Nanobody substitutions against acylphosphatase

Target, acylphosphatase: MINYHLLVAGRVQGVGFRWATLEIANELGLVGWVKNRADGQVEIVVQGQHAAVRTFLKRIQAGPNRWAQVDRVQVKQENLADFADFSIREGF

Starting nanobody, numbered sequentially along the chain: QLQLVESGGGLVQAGGSLRLSCTASGSYDYAGWFRQGPGKEREFVAYIRTSTGRTYYADSVKGRFTISRDNAKNTLYLQMNSLKSEDTAVYYCAALGGPGGIKEVWGKGTRVTVSS

Co-folded model of the target and the binder:
């Protein structure tokens, strides 16, 4: 089990990014959250099995849908936390 | 232009049920419900992907809430059973769609108050 904190820069708000992220996380059995930041970035905390988290990261880096343009992903490993699901949080 | 109108909010006793509706003026691929309780951040409740019928729920509502869609009426529903005081919130319908591409669209919300 591993926890990654991601900051995603690019054309990533208003393009369905958070919905696509939610679908990918559910497909991979991952927990955590995604939200829009005021600075225009998308912030993600994703937790689960190492291979699934790695796959998630690759799909985010490539753009989780065809309308998003991902320019950069900052990754920081964090301590495990208690999550019951993967959710979209405030940042609308 | 895609527009969403929620209805069905109101006052209900704990343990009761309420059904929210969201009527859309156009097509969309993803739609769902979010809520914002007093002093809290807006949070995900449930969504459906219309092309597949796949549904996803926040853990706090699994087994109590059901999202569904009436394609003929272009209307999204949220059936809320076994309501608790912590379900008190403004409920928002949201969707991804619209002419010429993907666009996030939000309704104005409908208030649900759960009293004991």
């Amino acid at each position: 089990m591993i926890n990654y904190h991601l900051l995603v820069a690019g054309r990533v708000q208003g393009v369905g990014f958070r919905w696509a992220t939610l679908e990918i996380a559910n497909e991979l059995g991952l927990v955590g959250w995604v939200k829009n930041r005021a600075d225009g970035q998308v912030e993600i905390v994703v937790q689960g099995q190492h291979a699934a988290v790695r796959t998630f990261l690759k799909r985010i880096q490539a753009g989780p849908n065809r309308w998003a343009q991902v320019d950069r992903v900052q990754v920081k490993q964090e301590n495990l936390a208690d999550f019951a699901d993967f959710s979209i949080r405030e940042g609308f | 232009q895609l527009q969403l109108v929620e209805s069905g909010g109101g006052l209900v006793q704990a343990g009761g049920s309420l059904r929210l509706s969201c009527t859309a003026s156009g097509s969309y691929d993803y739609a769902g419900w979010f809520r914002q309780g007093p002093g809290k951040e807006r949070e995900f409740v449930a969504y459906i992907r219309t092309s597949t019928g796949r549904t996803y729920y926040a853990d706090s509502v699994k087994g109590r809430f059901t999202i569904s869609r009436d394609n003929a009426k272009n209307t999204l529903y949220l059936q809320m059973n076994s309501l608790k005081s912590e379900d008190t919130a403004v409920y928002y319908c949201a969707a991804l769609g619209g002419p010429g591409g993907i666009k996030e669209v939000w309704g104005k919300g409908t208030r649900v108050t759960v009293s004991s």

All structures here, and all gains or losses in binding, are computed estimates rather than measurements.

1. Q: Ile102Pro changes the nanobody's CDR3 loop. The starting design has no reliable placement on the target, so Ile102 has no contacts to report. Is the variant predicted to be a stronger or weaker binder? A: Much stronger, and it becomes the best design so far. Pro102 rests against target Val15 and Trp67. Its ring probably stiffens the glycine-rich loop while offering these residues a compact nonpolar surface.

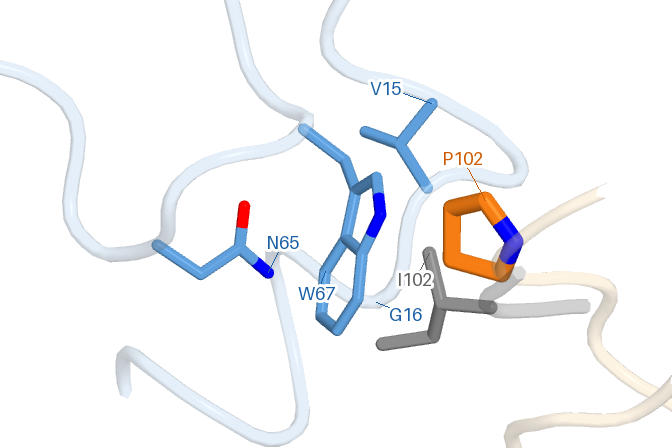
Ile102Pro near target Val15, Gly16, Asn65 and Trp67, with the old side chain gray, the new one orange and target residues blue. In every panel, a dashed line is a polar contact in that particular model; the description keeps to bonds found in a majority of the models.

2. Q: Tyr30Asn/Gly32Tyr alters CDR1, where Tyr30 lies against target Trp19 and hydrogen-bonds to Glu23, and Gly32 just grazes Trp19. Does the pair reduce predicted binding? A: Yes, greatly. The nanobody can no longer be placed with confidence. Losing the ring at 30, crowding at 32, or both could be responsible.

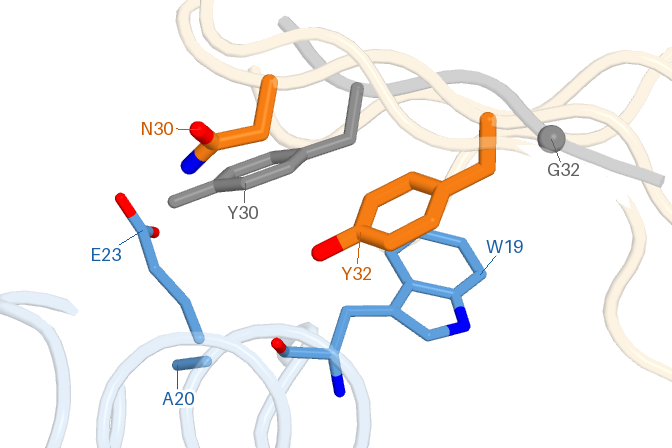
Tyr30Asn/Gly32Tyr with target Trp19, Ala20 and Glu23.

3. Q: Glu104Met replaces a CDR3 residue that forms a salt bridge with target Arg18. Is this variant predicted to be the better binder? A: No, far worse. No dependable complex emerges, probably because uncharged methionine cannot replace the pairing of glutamate with arginine.

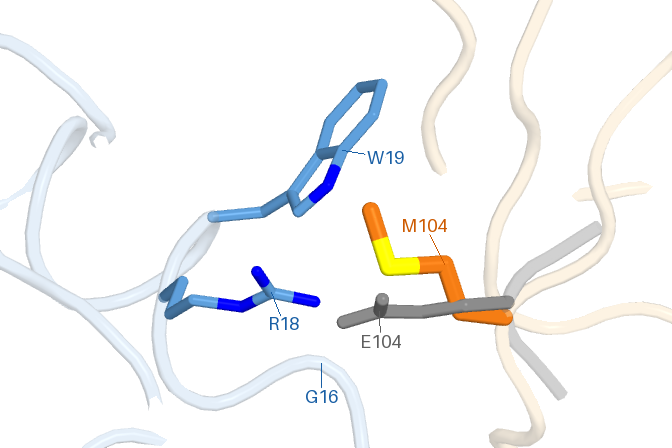
Glu104Met with target Gly16, Arg18 and Trp19.

4. Q: Tyr47Asn/Arg49Tyr changes CDR2, where Tyr47 touches target Trp19 and Leu22, and Arg49 forms a salt bridge with target Glu23. Good or bad for predicted binding? A: Very bad. The binding mode becomes uncertain. An aromatic contact and a charge pair are removed together, so their costs cannot be separated.

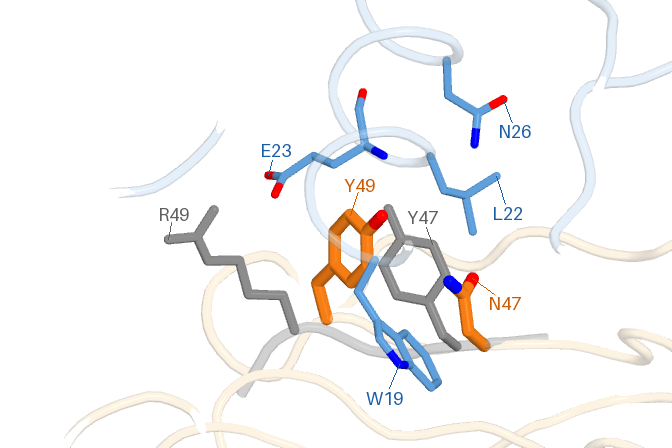
Tyr47Asn/Arg49Tyr with target Trp19, Leu22, Glu23 and Asn26.

5. Q: Tyr56Gln, on the strand after the CDR2 loop, replaces a ring lying against target Asn26. Is the variant expected to bind more strongly or more weakly than the best design so far? A: More weakly. Gln56 still touches Asn26. Elsewhere, binder Glu41 gains a salt bridge with target Arg89, while binder Arg42 stops packing against target Glu90. Glutamine may cover this surface less well than a broad ring.

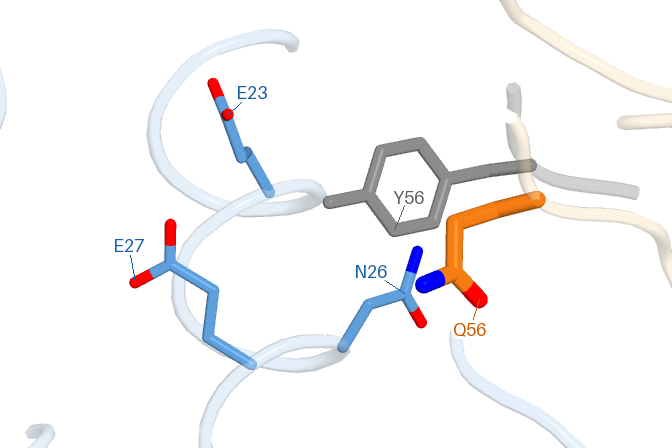
Tyr56Gln with target Glu23, Asn26 and Glu27.

6. Q: Tyr47Arg changes only the CDR2 tyrosine that meets target Trp19 and Leu22. Does it reduce modelled binding? A: Yes, sharply. The variant has no trustworthy placement. A flexible, charged side chain seems a poor replacement for a ring on this nonpolar patch of helix.

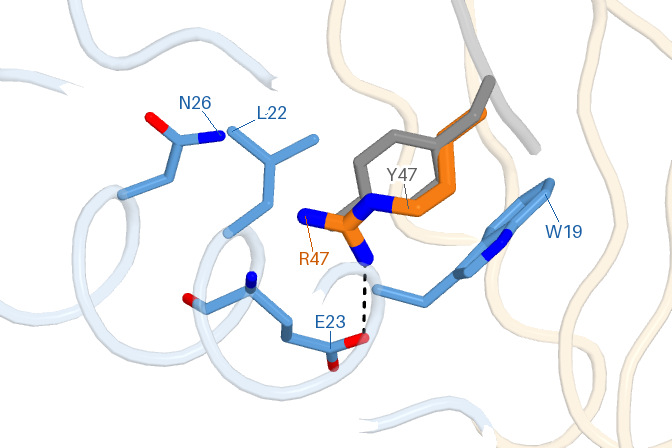
Tyr47Arg with target Trp19, Leu22, Glu23 and Asn26.

7. Q: Tyr56Phe removes the hydroxyl from the binder ring beside target Asn26. Is this variant predicted to be the better binder? A: No, worse. Phe56 keeps the Asn26 contact, but binder Arg49 loses its packing against target Glu23. The hydroxyl appears to matter, although the contacts at 56 do not show why.

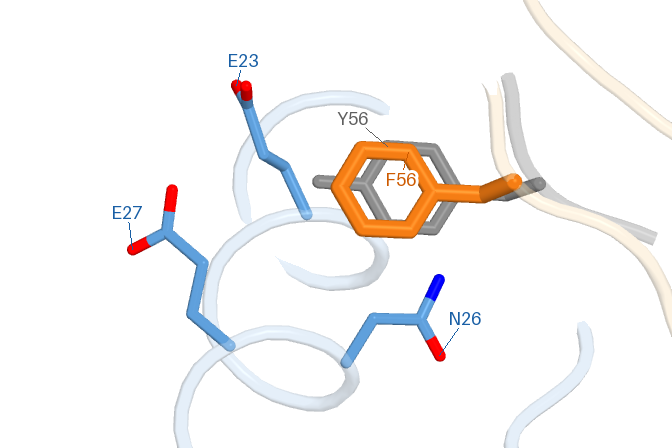
Tyr56Phe with target Glu23, Asn26 and Glu27.

8. Q: Gly98Tyr adds a ring at a CDR3 position that has no consistent contact with the target. Good or bad for predicted binding? A: Good, and Tyr98 joins Pro102 in the best design so far. Tyr98 lies against target Trp67, and binder Tyr56 now also reaches target Leu22. The new ring probably helps by covering more of the tryptophan that Pro102 already touches.

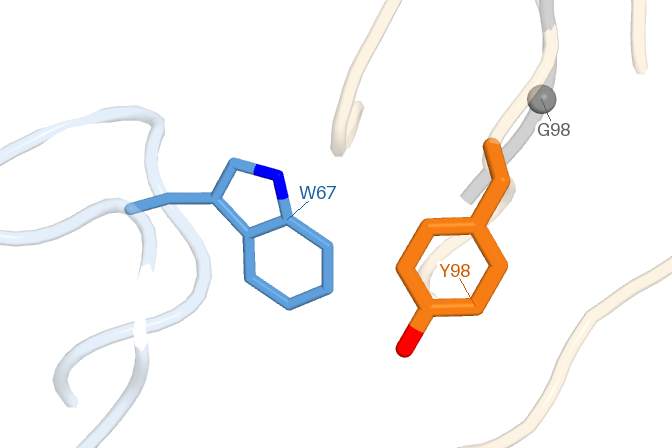
Gly98Tyr with target Trp67.

9. Q: Ala31Trp enlarges a CDR1 residue that only brushes target Trp19. Is the variant a stronger or weaker binder in the prediction? A: Much weaker. Trp31 finds no lasting contact with the target. Binder Glu41 gains a salt bridge with target Arg89 and binder Leu96 meets Trp19, but binder Tyr56 loses both target Leu22 and a hydrogen bond to the Phe86 backbone. The bulky ring may distort CDR1 and shift the nanobody.

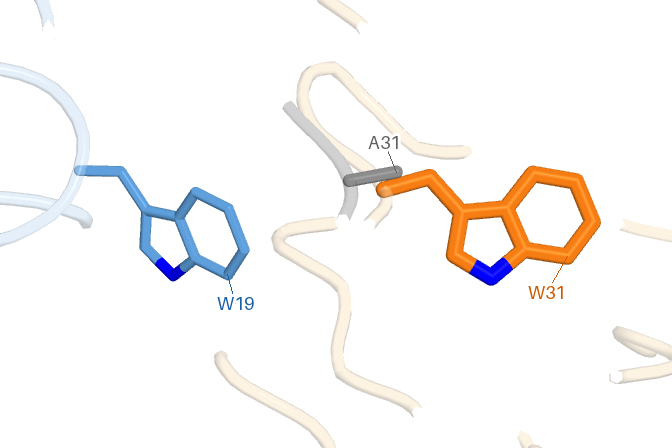
Ala31Trp with target Trp19.

10. Q: Glu104Met is now made with Tyr98 present. Here binder Glu104 pairs with target Arg18, and also touches and hydrogen-bonds to target Trp19. Does the substitution reduce predicted binding? A: Yes, greatly. The complex is again uncertain. Methionine has a similar reach, which suggests that the carboxylate is what counts.

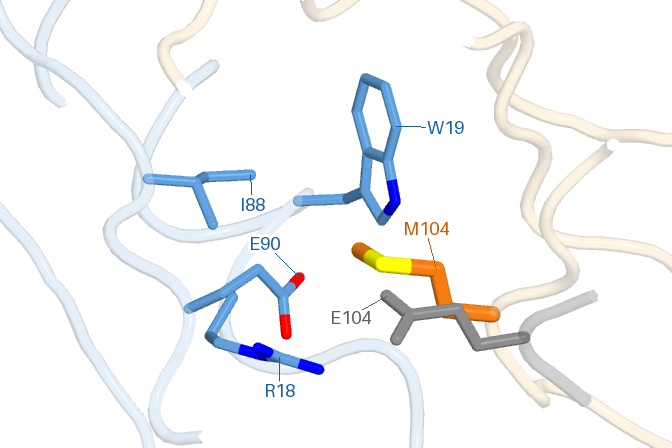
Glu104Met with target Arg18, Trp19, Ile88 and Glu90.

11. Q: Tyr30Arg/Gly32His changes CDR1, where Tyr30 covers target Trp19, Ala20 and Glu23, hydrogen-bonding to the last, and Gly32 hardly reaches Trp19. Is this variant predicted to be the better binder? A: No, far worse. No contacts can be assigned reliably. Polar replacements may suit the surroundings of Trp19 poorly, but neither is tested alone.

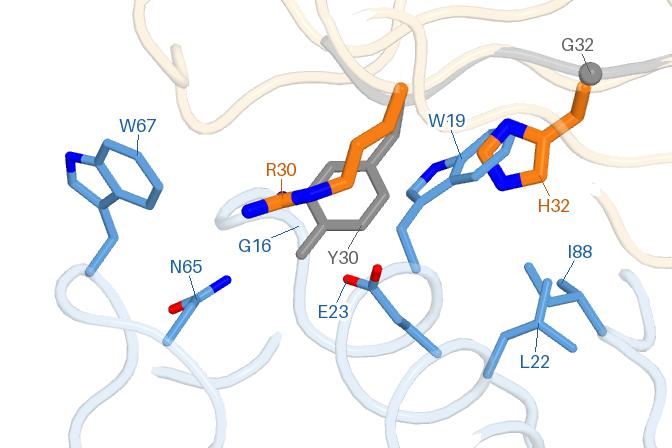
Tyr30Arg/Gly32His laid onto the earlier design's pose, with target residues including Trp19, Leu22, Glu23 and Ile88.

12. Q: Pro102His replaces the CDR3 proline resting on target Val15 and Trp67. Good or bad for computed binding? A: Very bad. The nanobody loses its well-defined position. Histidine is larger and more polar and lacks proline's backbone constraint, so both fit and loop shape may suffer.

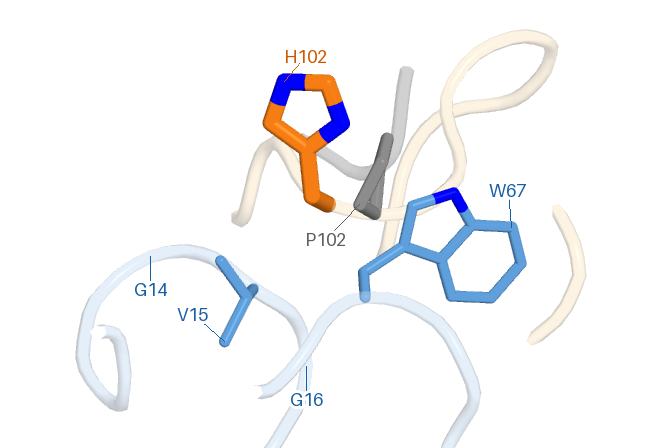
Pro102His with target Gly14, Val15, Gly16 and Trp67.

13. Q: Tyr56Glu replaces the binder tyrosine that now touches target Leu22 and Asn26 and hydrogen-bonds to the Phe86 backbone. Is predicted binding stronger or weaker than in the best design so far? A: Far weaker. There is no convincing bound arrangement. Glutamate gives up the ring and probably brings an unwelcome charge next to Leu22.

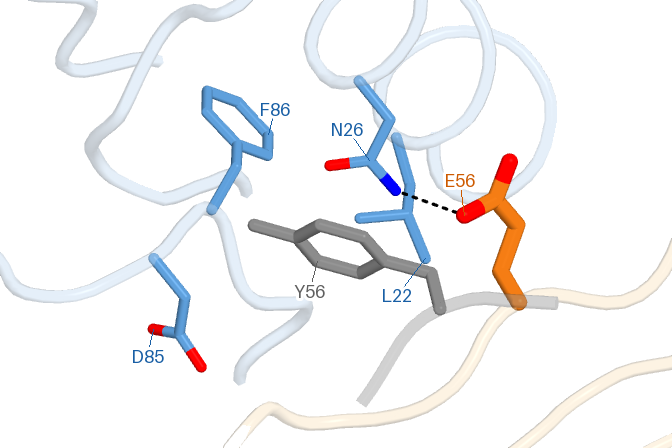
Tyr56Glu with target Leu22, Asn26, Asp85 and Phe86.

14. Q: Ser51Lys/Pro102Val changes a CDR2 serine with no regular target contact, along with the proline against target Val15 and Trp67. Does the pair reduce expected binding? A: Yes, severely. The placement becomes unreliable. Losing proline is a plausible cause, given the other variants at 102, but Lys51 may also contribute.

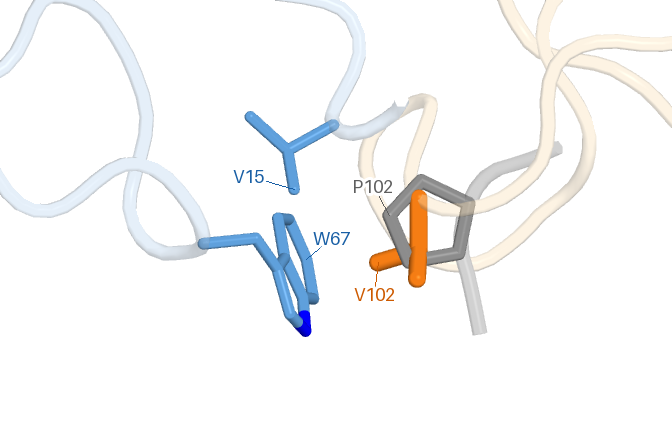
Pro102Val with target Val15 and Trp67.

15. Q: Pro102Ala puts a small nonpolar residue where the binder's proline meets target Val15 and Trp67. Is this variant predicted to be the better binder? A: No, far worse. It has no clear binding mode. Since alanine adds neither bulk nor a polar side chain, proline's particular shape and rigidity seem to be what this position needs.

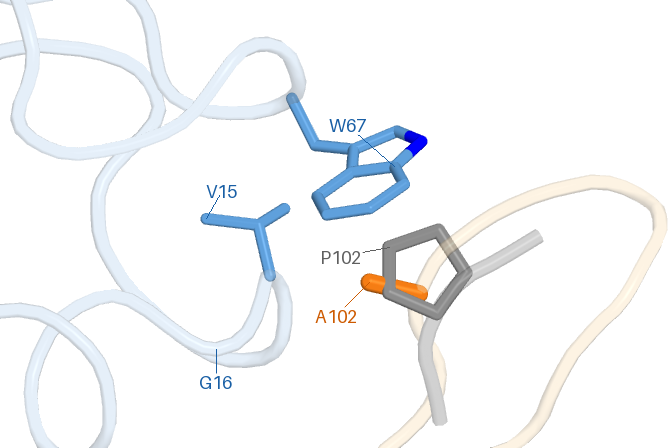
Pro102Ala with target Val15, Gly16 and Trp67.

16. Q: Tyr56Thr shortens the binder side chain that spans target Leu22, Asn26 and the Phe86 backbone. Good or bad for predicted binding? A: Bad. Thr56 touches and hydrogen-bonds to Asn26 but misses the other two, and binder Asp59 stops packing against target Asp85. The new hydrogen bond apparently cannot make up for tyrosine's reach.

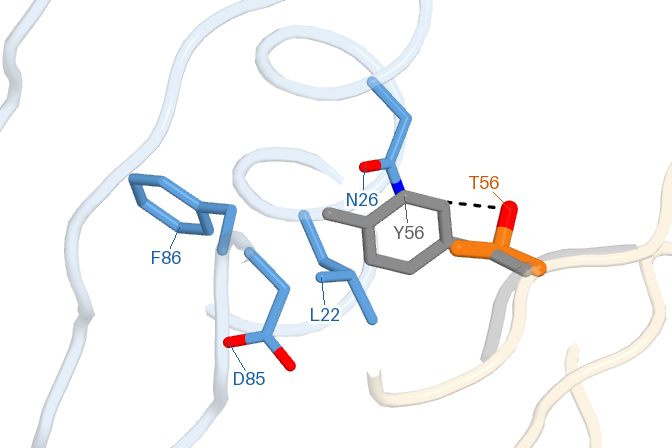
Tyr56Thr with target Leu22, Asn26, Asp85 and Phe86.

17. Q: Gly32Met/Tyr98Phe changes the CDR1 glycine that skims target Trp19 and the CDR3 tyrosine against target Trp67. Is the variant predicted to bind more strongly or more weakly than the best design so far? A: More strongly, and both substitutions are kept. Met32 nestles against target Trp19 and Ile88, while Phe98 stays on Trp67. Binder Leu96 gains contact with Trp19, and binder Glu104 reaches target Gly14 and hydrogen-bonds to the Gly16 backbone. In exchange, binder Phe34 leaves Trp19, and binder Tyr56 loses target Leu22 and Phe86. Methionine may fill a nonpolar gap, but neither substitution can be credited alone.

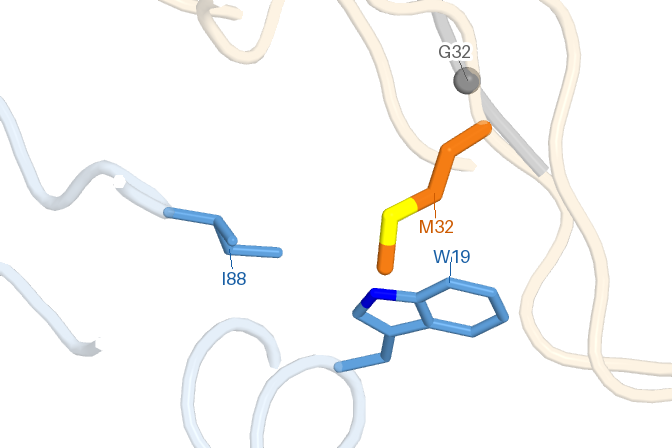
Gly32Met with target Trp19 and Ile88.

The best design overall carries Gly32Met/Gly98Phe/Ile102Pro. It is predicted to bind far better than the start, with moderate confidence in its modelled interface.

Final sequence: QLQLVESGGGLVQAGGSLRLSCTASGSYDYAMWFRQGPGKEREFVAYIRTSTGRTYYADSVKGRFTISRDNAKNTLYLQMNSLKSEDTAVYYCAALGFPGGPKEVWGKGTRVTVSS

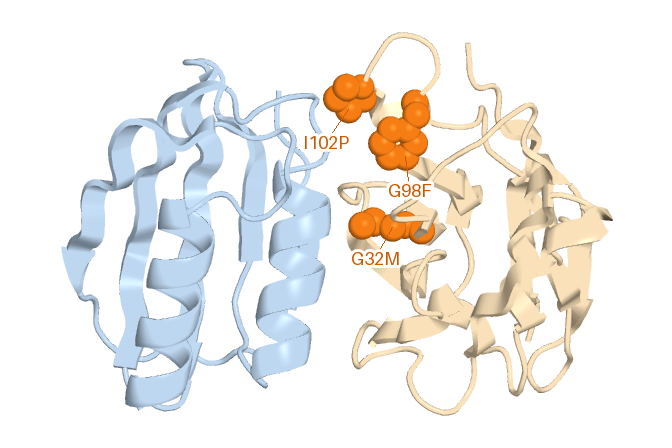
The final complex, with the target pale blue, the binder pale orange and side chains that differ from the start as orange spheres.

The predictions favor a binder that surrounds target Trp19 with aromatic and nonpolar side chains, here Tyr30, Met32, Ala94, Leu96 and Trp106. At the target's loop residues Val15 and Trp67, they favor proline at binder position 102 over every alternative tried, with an aromatic ring at 98 giving further cover to Trp67.

Around this core, they favor glutamate at 104 opposite target Arg18, and tyrosines at 47 and 56 along the target helix bearing Leu22, Glu23 and Asn26. Binder Arg49 and Arg42 form salt bridges with target Glu23 and Glu90 respectively, though neither is tested alone.

The predictions argue against replacing Pro102, removing the charge at 104, putting tryptophan at 31, or exchanging the interface tyrosines for charged or smaller polar residues. At 56, even phenylalanine falls short. At 32, methionine appears in a favored pair and tyrosine and histidine in disfavored ones, but those two pairs also remove Tyr30, so the preference for a flexible nonpolar side chain there remains tentative.